An isoleucine just past the end of a strand, near the target's N terminus, gives a binder both a backbone to hydrogen-bond with and a nonpolar side chain to pack against. The target is an SMP-30/Gluconolactonase/LRE-like region domain-containing protein from a bioreactor metagenome, and its partner here is a 73-residue minibinder.

Target sequence: MATKEGVKVLDITKSDLPTLATIRHQDAPGAAKNLAVDAYGKVWASFPQKGLVEINPVNLTATAVVTVPVDGMDGYICADGTGERILSYNTTYNAQWQPEVAKIHAVTVSTKDVKVLYSGTYFYGVGASPNTKNIYTAEVSFSSNSILKVLNPDGSLKKSETAGVGTSRYLFF

Starting binder: MTDEEKRREIVRLLDELDSPAVVIETESGLYLFLASSEEISPEEKRAIRRIVELARELVAAGAPPTIQASRRR

The predicted pose of the binder on its target:
């Protein structure tokens, strides 16, 4: 079994793609699950057992660790529409292993402050529009269509729309 | 290819990688950051090489080269 750790960095100017670094932090064990980039060019990596690690991409060092819930399976994170916050989501389950509470979290990159932006029952994915700054998630149900939730940047609900099954991809440039 | 087409193709190629990845140009170089990485497959190496070609063309054109894709699915 291969053991994964941290974040691997490759020098892509060379044809053999040599590893330049493996970036770890002692307080965030295991392998990073996902990555995002903030407005200041820092790389953020998610570690489901702890939260997020901020990385300086110039000197390839971990510069901060932020405790915040991250999805245990995919660890997905993204920048908000301004790049000033990193968004994550998680779901907690009741004793019968049914989704009970889901939250979208925001980490302000400059202060490292964490807050809950929005609560529901079961989310799948999170995204943000760079144009409107609105935040998107799919509230998933086992027995009905997903509901696309469009949130204002402060996390308040702007609108809901019935979506097709499996809406999970949010892609903006 | 236009700059916009190159950016779309980079996103498509990043989605083909098994691990989430980000390409960043810094003053120190052009780097690929990989999460949850195991040994890189031949298919992934081909995708990475194409990403490199397109990113270098964007840099040469003065276009912003930092691109990430949302997680597939």
């Amino acid at each position: 079994m291969a053991t994964k750790e941290g974040v691997k960095v490759l020098d892509i100017t060379k044809s053999d793609l040599p590893t330049l670094a493996t970036i770890r932090h002692q307080d965030a064990p295991g392998a990073a699950k996902n990555l995002a980039v903030d407005a200041y060019g820092k790389v953020w990596a998610s570690f489901p057992q702890k939260g997020l690690v901020e990385i300086n991409p110039v000197n390839l060092t971990a510069t901060a660790v932020v405790t915040v819930p991250v999805d245990g399976m995919d660890g997905y994170i993204c920048a908000d529409g301004t790049g000033e916050r990193i968004l994550s989501y998680n779901t907690t389950y009741n004793a019968q292993w049914q989704p009970e509470v889901a939250k979208i979290h925001a980490v302000t990159v400059s202060t490292k402050d964490v807050k809950v932006l929005y609560s529901g029952t079961y989310f799948y994915g999170v995204g943000a529009s760079p144009n409107t700054k609105n935040i998107y998630t799919a509230e998933v149900s086992f027995s009905s269509n997903s509901i696309l939730k469009v949130l204002n940047p402060d996390g308040s609900l702007k609108k809901s729309e019935t979506a097709g099954v499996g809406t999970s991809r949010y892609l903006f440039f | 290819m236009t700059d916009e087409e190159k950016r779309r193709e980079i996103v498509r190629l990043l989605d083909e990688l098994d691990s989430p990845a980000v390409v960043i140009e810094t003053e120190s170089g052009l780097y690929l950051f990989l999460a949850s990485s195991e040994e890189i497959s031949p298919e992934e190496k081909r995708a990475i090489r194409r990403i490199v070609e397109l990113a270098r063309e964007l840099v040469a054109a003065g276009a912003p080269p930092t691109i990430q894709a949302s997680r597939r699915r």

That isoleucine is target I12. The binder's second strand pairs with the target backbone from K8 to I12, while its other strands, helices and loops touch the surrounding surface. Each step makes one or more swaps in the baseline, the best design so far. Residues belong to the binder unless marked as the target's. All structures and binding effects here are computed, and would need confirming by experiment.

## Step 1: T26D

T26, on the first strand, only grazes target P57. Evaluating T26D suggests poorer binding to the target.

The variant has no reliable pose, so its contacts cannot be read. One possibility is that a carboxylate loses water near this nonpolar proline without finding a partner in return. The baseline keeps T26.

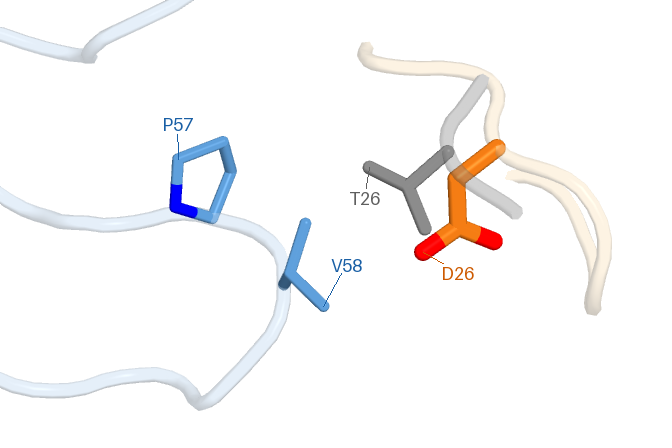
T26D beside target P57 and V58, with the old side chain in gray, the new one in orange and target residues in blue. Here and below, any dashes link polar atoms that lie close in one sampled model; some don't hold up in repeat predictions, and the text doesn't count them.

## Step 2: S36I

S36, in the loop after the second strand, hydrogen-bonds to the backbone of target A32. The binder is altered by S36I, and its predicted grip loosens.

No dependable placement emerges. Isoleucine has no hydroxyl, so the swap probably costs a hydrogen bond that this arrangement of the loop relies on. It is not carried forward.

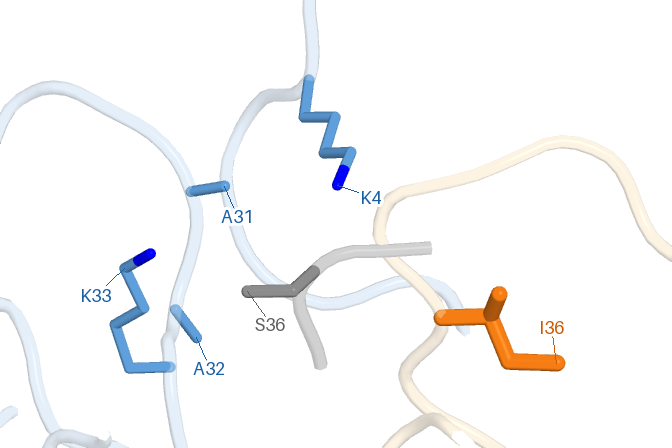
S36I laid onto the earlier design's pose, near target K4, A31, A32 and K33.

## Step 3: S70P+R71K

In the binder's tail, S70 rests against target Y76 and R71 forms a salt bridge with target D74. With S70P+R71K, the modelled complex seems about as tightly bound.

P70 now touches target R169. K71 keeps the salt bridge, lies against target Y76 and hydrogen-bonds with target Y89 and R169. Preserving the charge may explain the even result, and the added contacts bring no evident benefit. The baseline stands.

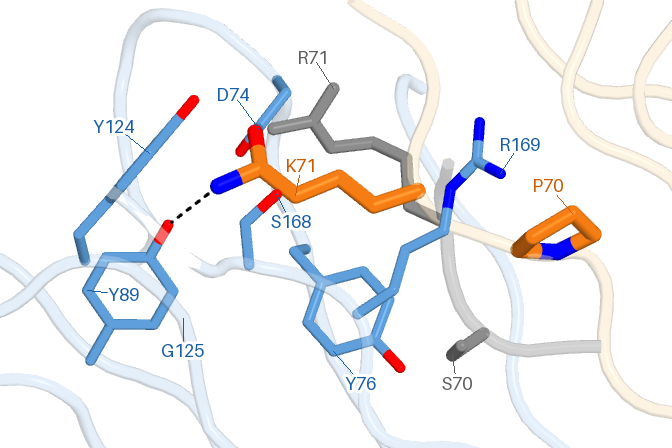
S70P+R71K among target residues including D74, Y76, Y89 and R169.

## Step 4: I48M+A69K

I48, on the second helix, contacts target L17, while A69, on the third strand, just brushes target L171. Predicted affinity after I48M+A69K is essentially unchanged.

M48 reaches target L10 as well as L17, and K69 finds no lasting partner. Elsewhere, V11 leaves target L171 and D15 loses its salt bridge to target R169. Gains and losses may cancel, and neither swap is kept.

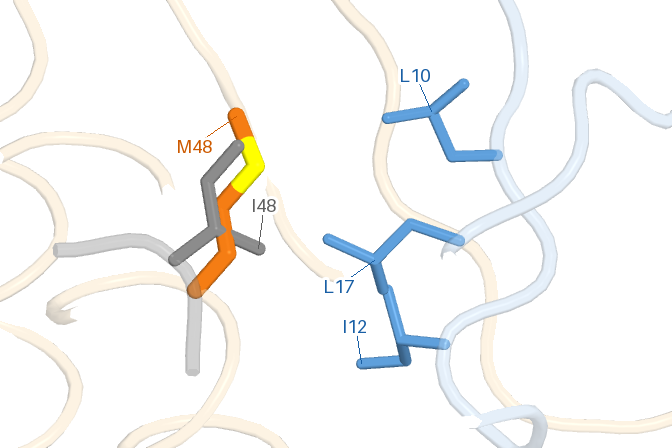
I48M with target L10, I12 and L17.

## Step 5: V22F

Consider V22F, on the first strand, where the valine nestles against target L35 and V37. Relative to the baseline, the computed affinity is lowered.

The binder can no longer be placed with confidence. Phenylalanine is as suited as valine to nonpolar surroundings, so size is the likelier problem: there may be no room for a ring against this target strand. V22 stays.

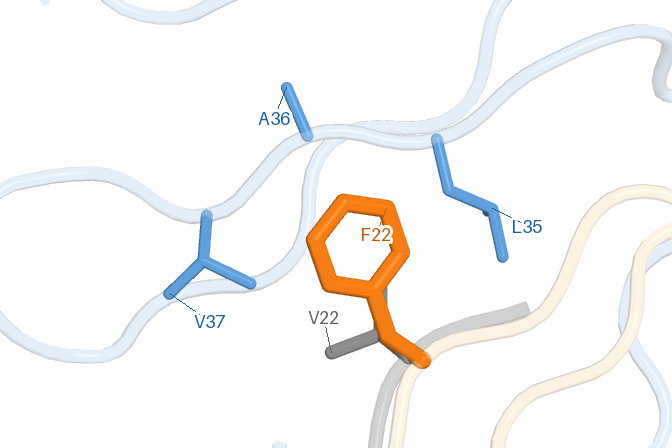
V22F against target L35, A36 and V37.

## Step 6: A35E

A35 sits just beyond the second strand, touching target A32 and K33. The calculation for A35E suggests poorer binding.

A lysine nearby might seem to invite glutamate, but there is no trustworthy pose to show such a pairing. Target A32 and L35 give the area a nonpolar character, and partly burying a charge there is plausibly costly. The swap is dropped.

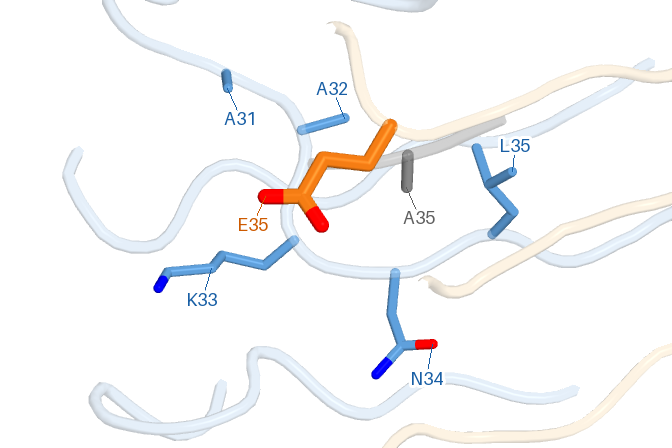
A35E beside the target stretch from A31 to L35.

## Step 7: P20A+S70P

P20, in the loop before the first strand, contacts target N34, and S70 contacts target Y76. Once the binder is altered by P20A+S70P, its predicted grip tightens.

A20 and P70 keep those same partners. The changes lie further along the tail: R71 gains a backbone hydrogen bond to target N34, though it also nears the like charge of target K33, and R73 gains a salt bridge with target D71. Removing a proline frees the backbone and adding one restricts it, so the loops may settle differently. Neither swap is tested alone, so the credit belongs to the pair, and both enter the baseline.

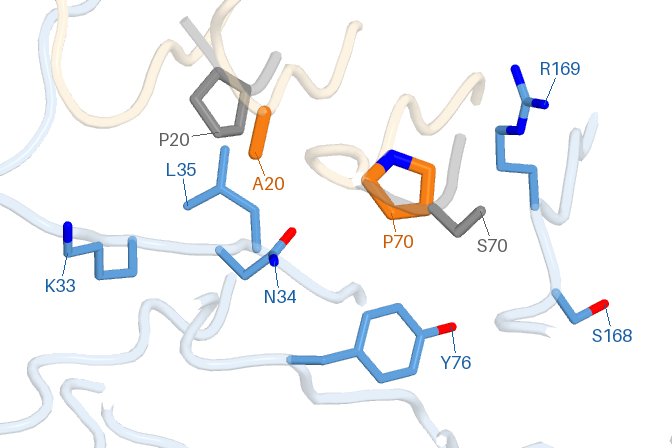
P20A+S70P with the old binder laid onto the new pose, near target K33, N34, L35, Y76 and R169.

## Step 8: A35F

A35 still offers just a methyl group to target A32 and K33. With A35F, the modelled complex seems far more tightly bound.

The ring keeps those contacts and extends to target N34 and L35. Around it, A20 reaches target L35, and binder L17 and D18 gain backbone hydrogen bonds to target K4. Meanwhile E38 leaves target K4, and R73 loses polar links to target D74 and Y89.

The likely reason is that phenylalanine covers surface that alanine leaves open. Read alongside A35E, this suggests that the position has room for a larger side chain, provided it is nonpolar. F35 joins the baseline.

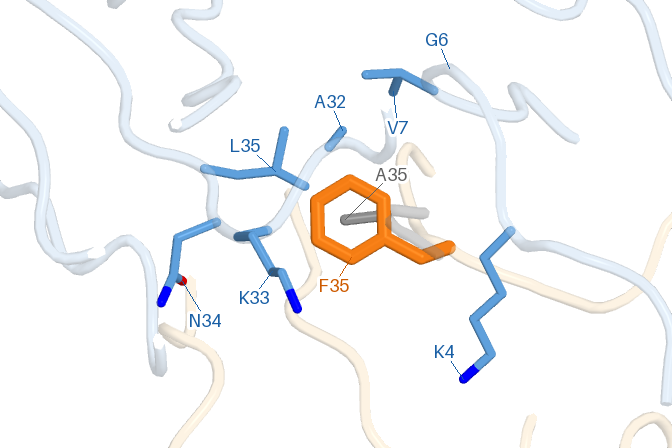
A35F among target K4, V7, A32, K33, N34 and L35.

## Step 9: Y31T

Y31, on the second strand, lies against target V9, L20 and L60. Expected affinity after Y31T is sharply reduced.

The pose shifts. T31 takes over the backbone pairing with target I12 from L30, F33 now pairs with target L10, and the backbone hydrogen bonds to target K4 disappear. This looks like a strand slipping by one residue. Threonine generally suits strands, but backbone bonds can form in more than one register, and the tyrosine's fit in its nonpolar patch probably helps select between them. Y31 is retained.

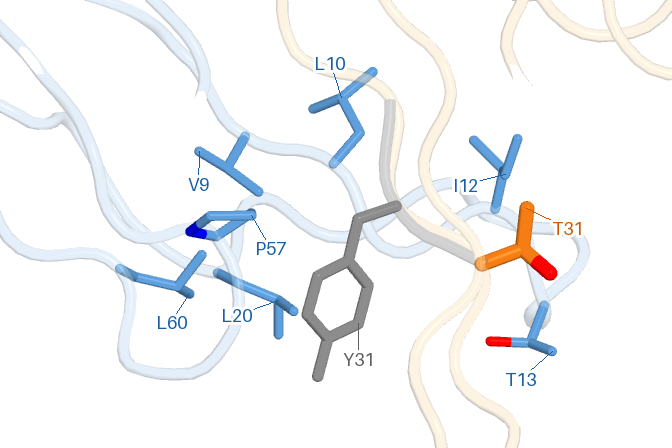
Y31T with target residues including V9, L10, I12, L20 and L60.

## Step 10: L32A+F33L

Consider L32A+F33L, in the middle of the same strand. L32 pairs with the backbone of target L10 and touches target L10 and I12, while F33 sits among target V7, V9, V43, P57 and L60. Relative to the baseline, predicted affinity is greatly lowered.

No convincing pose remains. Neighboring side chains point to opposite faces of a strand, so shrinking both probably weakens the packing on each side at once. This step cannot apportion the loss, and both swaps are discarded.

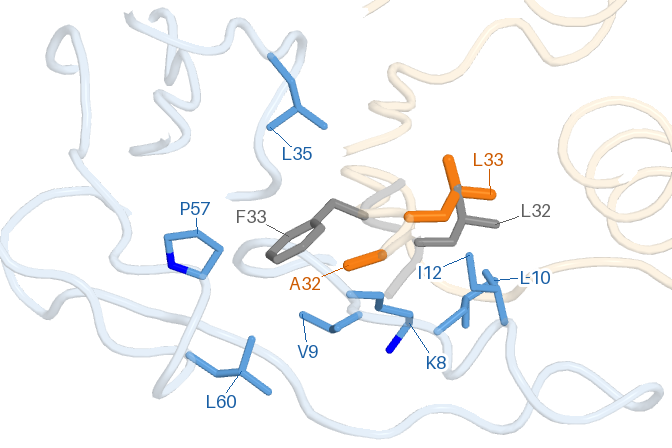
L32A+F33L with target residues including V9, L10, I12, P57 and L60.

## Step 11: V22A+R71K

V22 contacts target L35 and V37. R71 lies against target K33, despite their like charges, and makes backbone-mediated hydrogen bonds with target K33 and N34. Assessing V22A+R71K suggests roughly unchanged binding.

A22 only skims the valine's partners, and K71 hardly reaches target K33. Since these contacts fade at little apparent cost, position 22 seems to tolerate a smaller side chain better than the larger one of step 5. The baseline is unchanged.

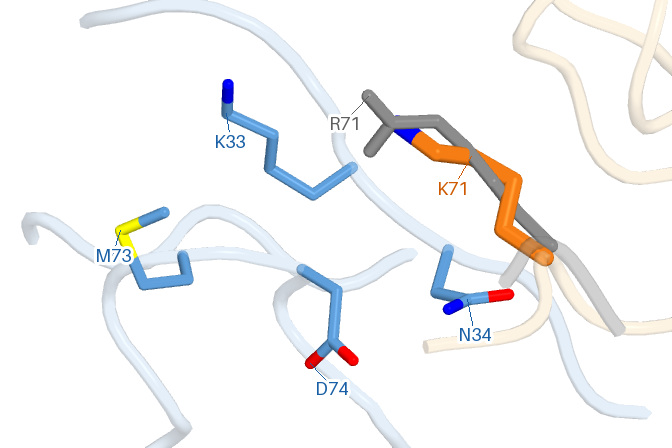
R71K near target K33, N34, M73 and D74.

## Step 12: S36I

In the current baseline, S36 makes only glancing contact with target K4 and K8. The binder is altered by S36I, and its computed grip is tightened.

I36 settles against target K8, presumably along the lysine's hydrocarbon stem. S37 gains contact with target A2, E38 trades a backbone hydrogen bond to target K8 for a salt bridge, and R56 gains a hydrogen bond to the backbone of target K14. Some packing by A20 and I48 is lost.

The same swap lowers predicted affinity in step 2, where serine is bonded to target A32. With that bond already gone, isoleucine probably has little to disrupt and some packing to add. A swap's effect depends on its background, and here I36 enters the baseline.

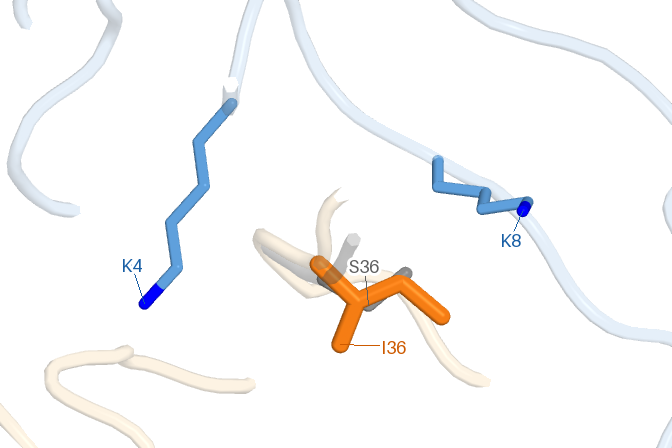
S36I beside target K4 and K8.

## Step 13: L32V

L32 presses its side chain against target L10 and I12. With L32V, the predicted complex seems more loosely bound.

V32 keeps the backbone bond to target L10 and still touches target I12, but its packing against target L10 is gone. Other contacts shift, with V52 leaving target L17 and K45 meeting it. Valine is probably too short to do leucine's job, which also fits the loss in step 10. L32 stays.

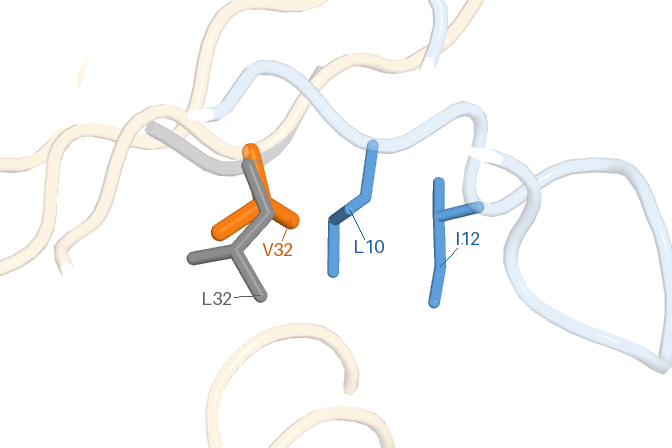
L32V with target L10 and I12.

## Step 14: R71K

R71 touches target K33 and makes a backbone hydrogen bond to target N34, close to the positive charges of target K4 and K33. Modelled affinity after R71K alone is about the same.

K71 holds no persistent contact. Arginine's interactions may be offset by charge repulsion, or may simply matter little. The baseline keeps R71.

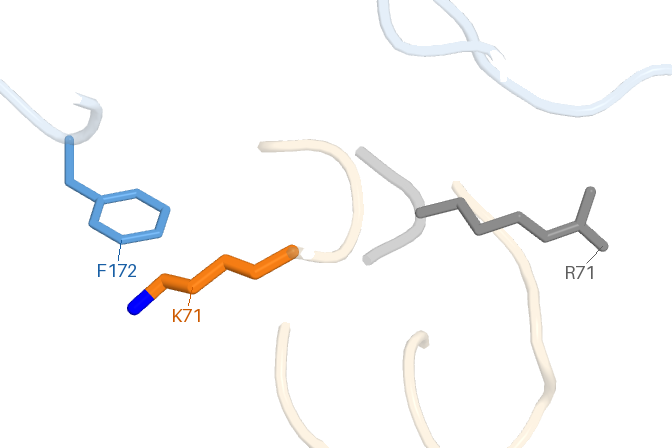
R71K with the old binder laid onto the new pose, and target F172 drawn.

## Step 15: I40V+T66R

Consider I40V+T66R, both in loops. I40 has no stable target partner in this baseline, and T66 leans on target V37. Predicted affinity is neither clearly raised nor lowered.

V40 likewise has no steady partner, R66 still meets target V37, and V22 gains contact with target V43. Arginine's stem probably stands in for threonine while its charge goes unused. Neither swap is adopted.

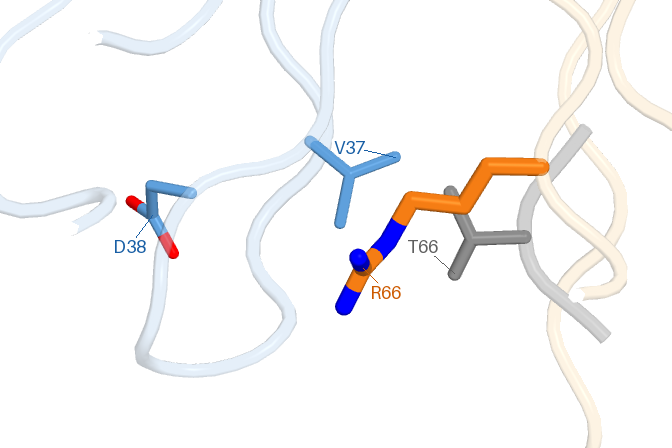
T66R beside target V37 and D38.

## Step 16: R56K

R56, on the second helix, hydrogen-bonds to the backbone of target I12 and K14. The estimate for R56K suggests much the same binding.

K56 keeps the bond to target I12 and packs against it, but loses target K14. In the tail, R72 leaves the like-charged target R169. Either long, positive side chain seems able to serve this stretch of backbone, and R56 remains.

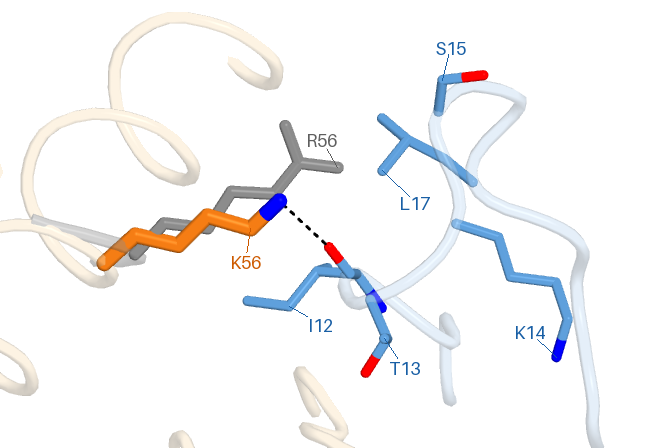
R56K near target I12, T13, K14, S15 and L17.

## The resulting design

The best design is the baseline set in step 12. It carries P20A+A35F+S36I+S70P and is predicted to bind far better than the start, with a confidently modelled interface.

Final binder: MTDEEKRREIVRLLDELDSAAVVIETESGLYLFLFISEEISPEEKRAIRRIVELARELVAAGAPPTIQAPRRR

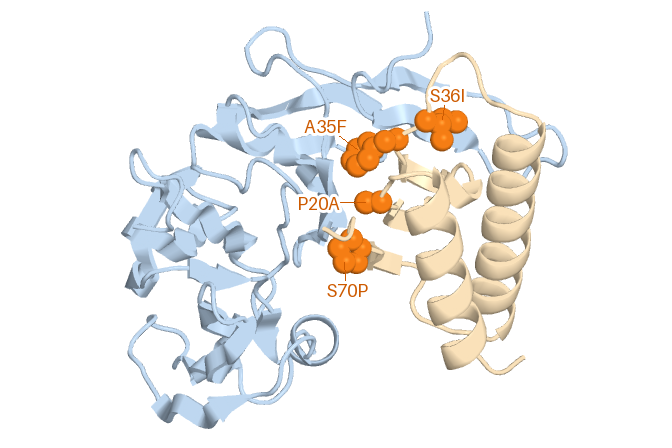
The whole final complex, with the target in pale blue, the binder in pale orange and the side chains that differ from the start as orange spheres.

## What this target wants

The predictions favor a binder strand, residues 30 to 34, paired with the target backbone from K8 to I12 and bearing large hydrophobic side chains on both faces. That means an aromatic at 31 against target V9, L20 and L60, and leucine's reach at 32 across target L10 and I12. Phenylalanine at 33 occupies the patch around target V7, V43 and P57, though its contribution is never isolated.

Just beyond the strand, phenylalanine at 35 gives the largest predicted gain, covering target A32 to L35. Isoleucine at 36 is favored against target K8, but only in the later background, where serine no longer bonds to target A32. Alanine at 20 and proline at 70 are favored as a pair, while positions 56 and 71 accept either arginine or lysine.

The predictions argue against an acidic residue at 26 or 35, a bulky ring at 22 and, above all, smaller side chains in the middle of the paired strand.